# A nanobody against immunity protein 45 of Krasilnikovia cinnamomea

The surface covered by this nanobody consisted mostly of tyrosine-rich loops, together with short stretches of strand and helix. It belonged to immunity protein 45 of a polymorphic toxin system from Krasilnikovia cinnamomea. Binding was never measured; all structures and outcomes here were computed predictions.

Target sequence: MPEKDGTVKHQGKVATPRVSAAAWTELTGYRAEYLSRGTVLRCPADYPYESVVDFLLIEDLESPSGFSLLVATGYKAGITLVRLPAEALLLRDGIRAVDRAWLVANWNAWIYERGPEGVLVAENYLAIDDPGDRDHG

Starting nanobody, numbered sequentially rather than by an antibody scheme: QVQLVESGGGLVQAGGSLRLSCAASGYTVSDYPNGWYRQAPGKERELVAGIDDDDDRTYYADSVKGRFTISRDNAKNTVYLQMNSLKPEDTAVYYCAANDLVNGFRSYWGQGTQVTVSS

Computed backbone of the complex, before any changes:
Amino acid sequence: MPEKDGTVKHQGKVATPRVSAAAWTELTGYRAEYLSRGTVLRCPADYPYESVVDFLLIEDLESPSGFSLLVATGYKAGITLVRLPAEALLLRDGIRAVDRAWLVANWNAWIYERGPEGVLVAENYLAIDDPGDRDHG
Amino acid sequence: QVQLVESGGGLVQAGGSLRLSCAASGYTVSDYPNGWYRQAPGKERELVAGIDDDDDRTYYADSVKGRFTISRDNAKNTVYLQMNSLKPEDTAVYYCAANDLVNGFRSYWGQGTQVTVSS
């Protein structure tokens, strides 16, 4: 699929719904010093996850850093994987976010056995508007 | 401290059956996803069967679907793999695993049990 869009081929289909390919960057080479709420971490994985699992960075008042990672994909989606410790917090010049260097250095101890190499970062999920729902063209 | 001990491996002729057991201690088997994996010489370890902690949903590799059955006995705190219609290709060391997904992901593994299927 997607579209025209959600659709497909010849007749402007594909132009159409921009299924946004999120701009994925390697976590270990990510240029920002921090990761903000809403960031997606896409990780190679195995059972009990699928072959890829996404973790979503969320605000969490129960977390010592104020941030947690939520499993965002697959049959384990919705589990709060980890409440990040105070050391993960970067607080600088009005920015409150997760310290990328901390996350990379502590990935295997705190997050998941696979990674940090091969983990991809996107700033958010992008929603798709109704790409083929109404073909009242 | 989580410990997993596999048993039930051995030598069996093609077409035969074996049941592997994974006795767990230090955790309750219904609290974590459990899985059986195998590793043949010169090959990577692969998932054979899994059983979920939430709803007992099961997963099978295509190569064993219909022949193997994973199950759980909560009273004995044990996970089983019933292996029927065994083939020489099933020859491997079989490992039991449990996955803790709280406070980061952790995997716990047994030491393995050898299954050898002769033709």

In the starting model, the binder's three CDR loops and nearby framework surrounded target Y47 and P48. CDR2 also met target Y75 and K76, while CDR3 formed backbone hydrogen bonds with target L81 and I111. Each variant was compared with its parent sequence, the best design up to that point.

## L101I

The predicted interaction of the L101I variant kept about the strength of the parent sequence. In CDR3, leucine had rested against target P48, Y49 and K76, whereas isoleucine, which branches closer to the backbone, met K76 and I79. The exchange appeared even, and leucine stayed.

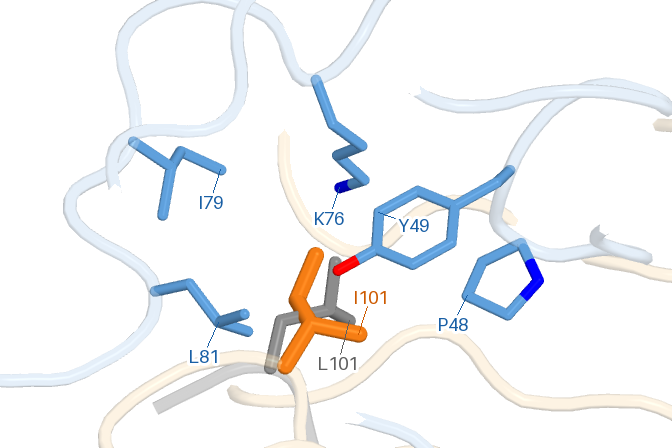
L101I is shown with the old side chain in gray, the new in orange, and target P48, Y49, K76, I79 and L81 in blue. Only one of the repeated predictions is pictured each time, with dashes for its possible hydrogen bonds; the text counts only contacts that most of the models share.

## G35D and L101V

The binder was modified through G35D in CDR1 and L101V, and its predicted affinity fell sharply. G35 had only grazed target Y47, and the variant could not be placed reliably. A charge beside that ring or a shorter side chain at 101 may have been responsible; neither mutation was kept.

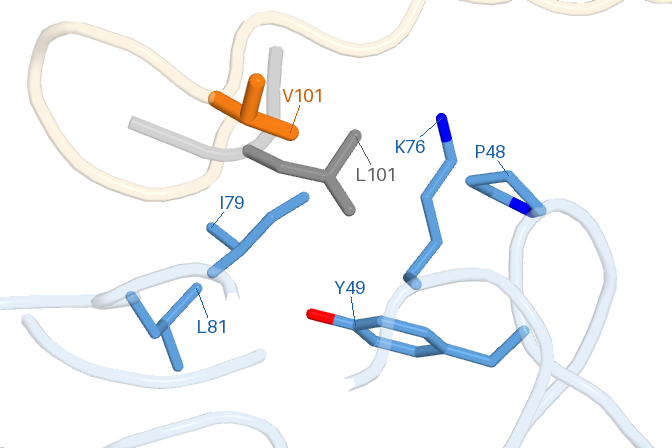
L101V is shown near target P48, Y49 and K76, with the variant laid onto the parent's pose.

## D53L

With D53L present in CDR2, the binder's modelled hold tightened greatly. Aspartate had formed a salt bridge with target K76, while leucine merely brushed Y75, and binder L101 lost touch with target P48. These contacts did not explain the gain, though removing one of three consecutive aspartates may have eased charge repulsion. This variant became the parent sequence.

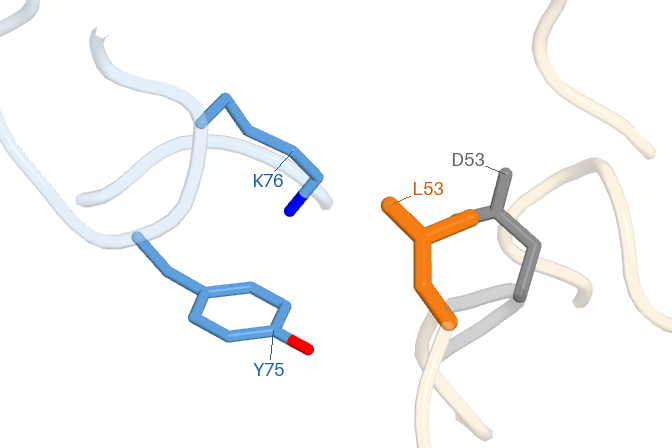
D53L is shown beside target Y75 and K76.

## G50F and D52N

The computed interaction of the G50F and D52N variant lost much of its strength, and no dependable pose emerged. In CDR2, G50 had lain just within reach of target Y47, while D52 contacted Y75 and paired with K76. Added bulk or lost charge could account for the result, and both mutations were discarded.

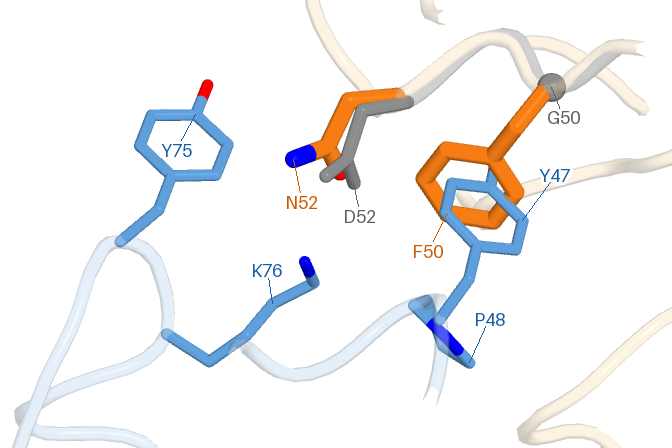
G50F and D52N are superimposed on the parent's pose near target Y47, Y75 and K76.

## F105L

When F105L altered CDR3, predicted affinity dropped steeply. Phenylalanine had nestled among target P48, Y49, Y112 and E113, with its backbone bonded to I111. Leucine retained only the tyrosine contacts, and binder G104 lost its backbone bond to target L81, suggesting that the loop sat less well. The parent sequence was retained.

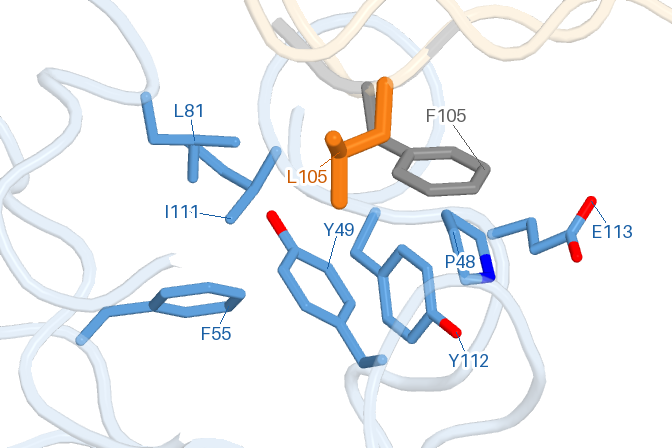
F105L is shown among target P48, Y49, I111, Y112 and E113.

## L101I and F105S

With L101I and F105S together, the predicted hold stayed about the same. Isoleucine met target K76 as leucine had. Serine gave up P48 but still touched Y49 and Y112, hydrogen-bonded to Y49, and paired its backbone with I111 and E113. Polar bonds may thus have compensated for the missing ring. The pair was not adopted.

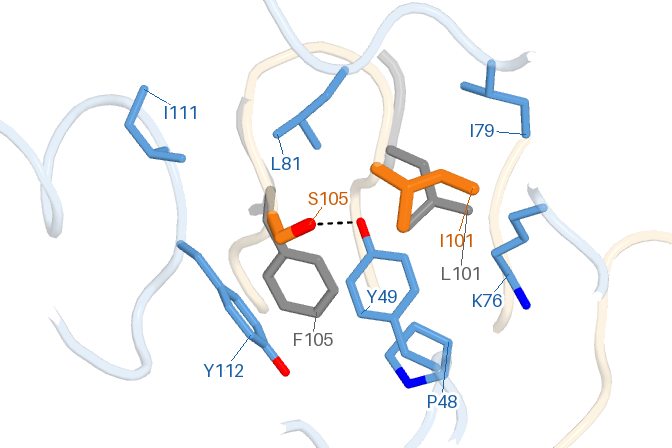
L101I and F105S are shown with target Y49, K76, I111 and Y112.

## N34H

The N34H variant roughly matched the parent sequence in modelled strength and was set aside. Both CDR1 residues bonded to target Y47 through their backbone, which probably made the side chain a minor matter.

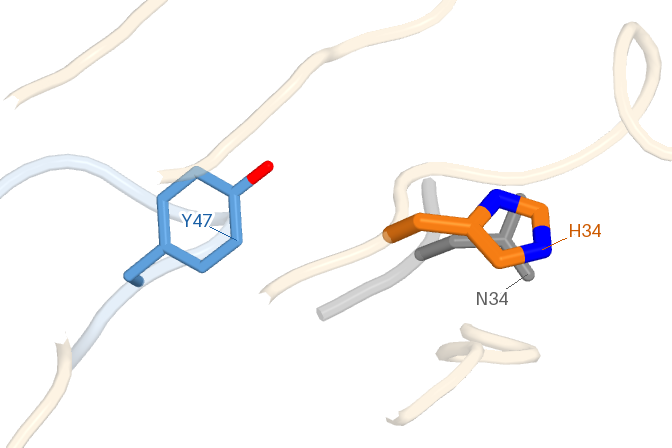
N34H is shown next to target Y47.

## D52N and R57V

CDR2 was modified through D52N and R57V, and expected affinity fell heavily. Both original residues had leaned on target Y75, and D52 also supplied a salt bridge to K76. The variant had no reliable pose and was dropped. A second large loss involving D52N suggested that this charge mattered, although the mutation was never tested alone.

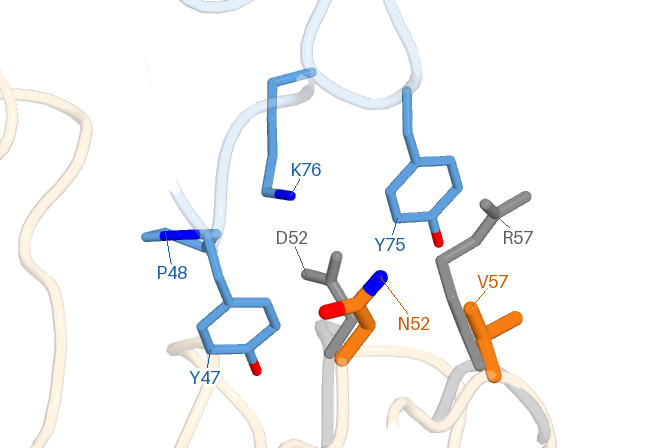
D52N and R57V are overlaid on the parent's pose beside target Y75 and K76.

## L101I on the D53L background

With L101I as the only new mutation, the computed hold changed little. Either side chain lay against target K76, and leucine again stayed. This result implied that F105S had also been nearly neutral in the earlier pair.

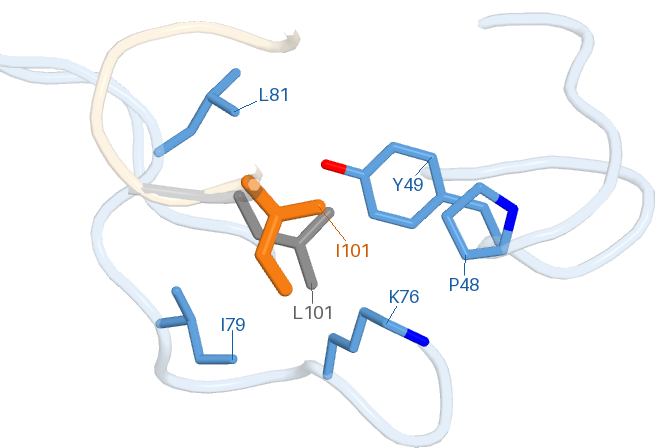
L101I is shown with target P48, Y49, K76 and I79.

## N99H and F105S

The predicted interaction of the N99H and F105S variant gained strength. In CDR3, asparagine had touched only target P48, while histidine reached Y47 as well, plausibly offering a flat face to both rings. Serine again hydrogen-bonded to Y49 and preserved the backbone link to I111. Their separate shares were unresolved, and both entered the parent sequence.

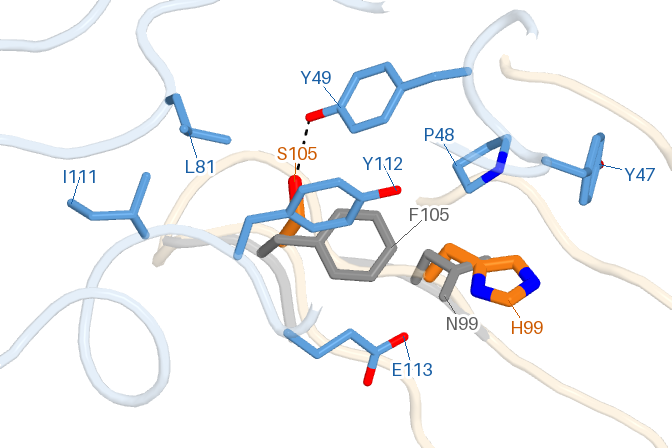
N99H and F105S are shown with target Y47, P48, Y49 and I111.

## G35R and L101Y

After G35R and L101Y were introduced, modelled affinity declined severely. G35 had skimmed target Y47 and L101 had contacted Y49 and K76, but the variant's placement was too uncertain to assign new contacts. Either larger side chain might have crowded the interface, and neither was retained.

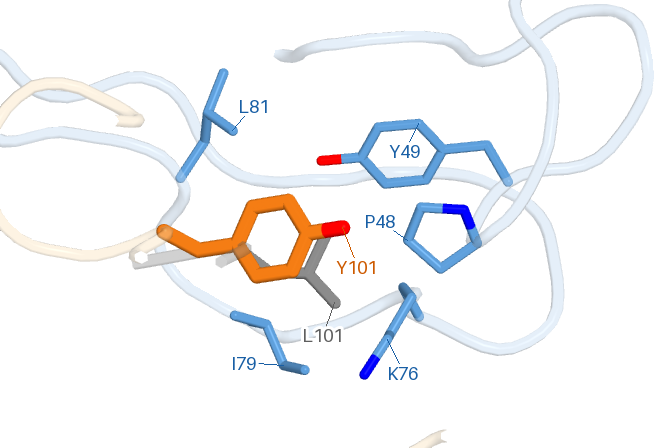
L101Y is shown near target Y49, K76 and I79.

## N34S and H99F

With N34S and H99F in place, the expected hold remained about level. Serine preserved the backbone bond to target Y47, and phenylalanine covered Y47 and P48 as histidine had, suggesting that either ring could serve. The parent sequence was unchanged.

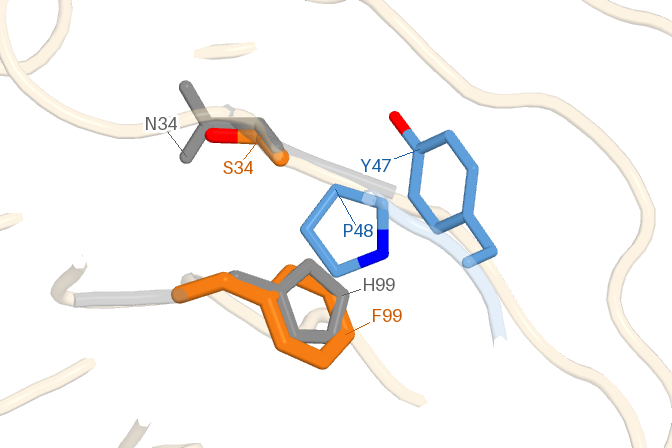
N34S and H99F are shown beside target Y47 and P48.

## N34M and G35F

The variant carrying N34M and G35F made a far weaker predicted interaction and was rejected. M34 lost the backbone bond to target Y47, and F35 took over the contacts with Y47 and P48 from binder H99. Binder D52 left target Y75, although it and binder R57 gained hydrogen bonds to the Y47 loop. Bulk at 35 may have forced this rearrangement, but it was not tested separately.

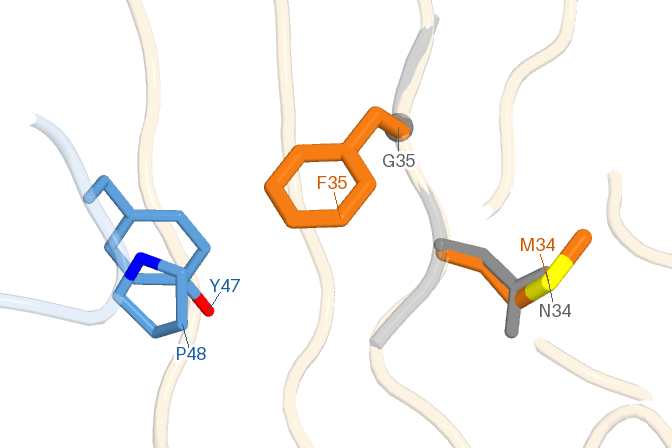
N34M and G35F are shown at target Y47 and P48, with the old binder laid onto the new pose.

## I51F and L53F

The binder received I51F and L53F in CDR2, and its computed affinity fell sharply. F51 kept the backbone bond to target Y47, and F53 pressed against K76 and I79, where leucine had only grazed Y75 and I79. Binder L101 regained target P48, but S105 lost its packing against target Y49 and R106 its bond to target A109. The added bulk may have unsettled CDR3, and both mutations were dropped.

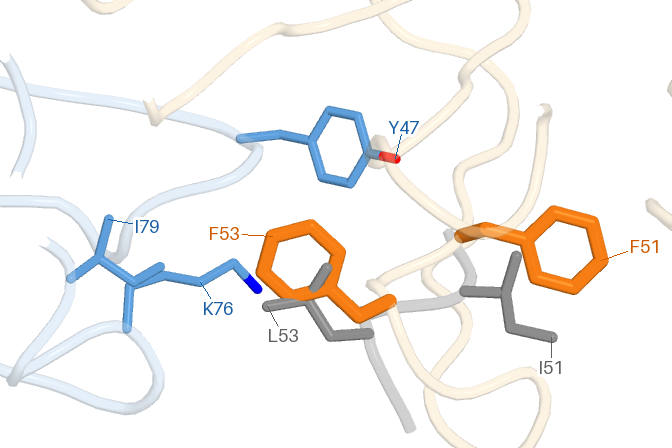
I51F and L53F are shown with target Y47, K76 and I79.

## D100R and L101I

Once D100R and L101I were present in CDR3, the predicted hold tightened. Neither residue at 100 made a lasting target contact, and isoleucine kept K76 while losing Y49, so the contacts offered no explanation. The earlier neutrality of L101I hinted at an indirect effect of the charge reversal, though those tests used other parent sequences. Both mutations were carried forward.

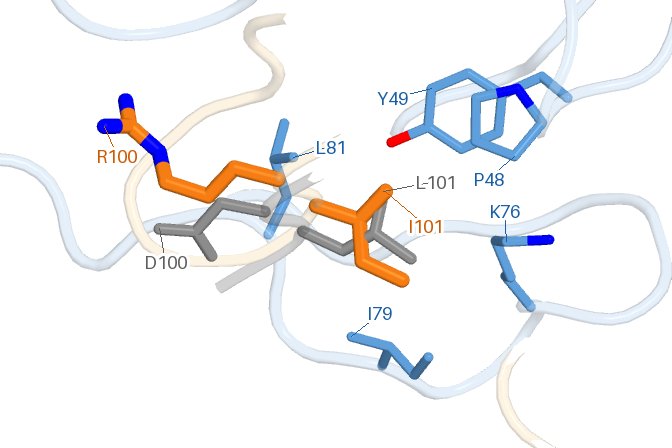
D100R and L101I are shown with target Y49, K76 and I79.

## Y59G

The Y59G variant kept about the same predicted strength and was not adopted. This CDR2 tyrosine had initially rested on target Y47, but by now it made no persistent contact, and neither did glycine.

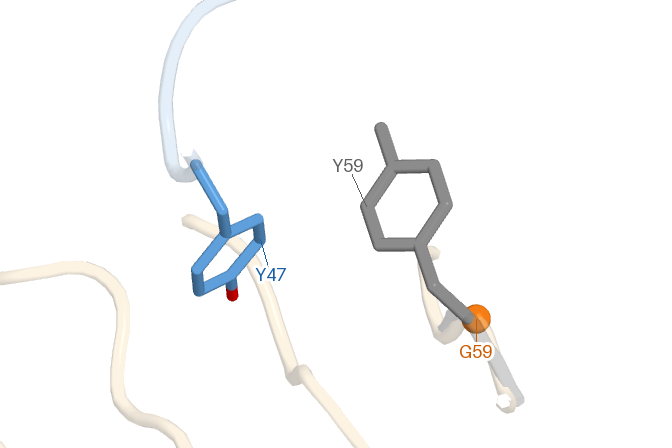
Y59G is shown near target Y47.

## The resulting design

The best design combined D53L, N99H, D100R, L101I and F105S. It was predicted to bind far better than the starting nanobody, with a confidently modelled interface.

Final sequence: QVQLVESGGGLVQAGGSLRLSCAASGYTVSDYPNGWYRQAPGKERELVAGIDLDDDRTYYADSVKGRFTISRDNAKNTVYLQMNSLKPEDTAVYYCAAHRIVNGSRSYWGQGTQVTVSS

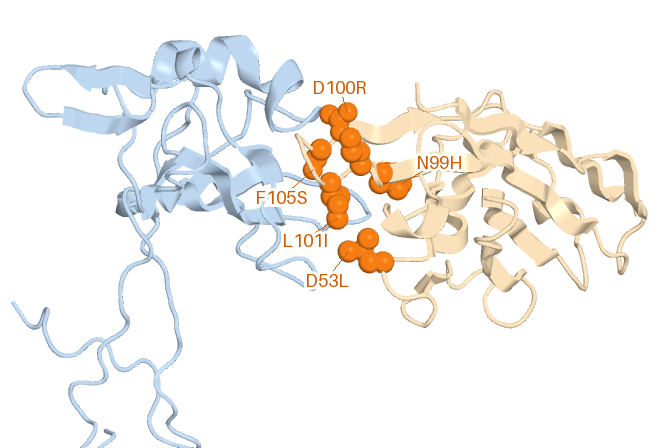
The final complex is shown with the target in pale blue, the binder in pale orange and the mutated side chains as orange spheres.

## What the predictions favored

Around target Y47 and P48, the favored design used packing from binder P33, L47 and a ring at 99, either histidine or phenylalanine, with backbone bonds from 34 and 51. At target Y75 and K76, it kept an acidic D52, supported by D54 and R57, and leucine or isoleucine at 101. Leucine was strongly preferred to aspartate at 53.

Along CDR3, the predictions favored backbone pairing of binder 103–105 with target L81 and I111. Serine or phenylalanine at 105 preserved it, whereas leucine did not. Binder R106 and S107 added bonds to target N108 and E113, and arginine at 100 accompanied a gain without steady contact.

The changes to avoid were F105L and, less certainly because they came only in paired mutations, replacing G35 or G50, neutralizing D52, shortening R57, and placing aromatic bulk at 51, 53 or 101.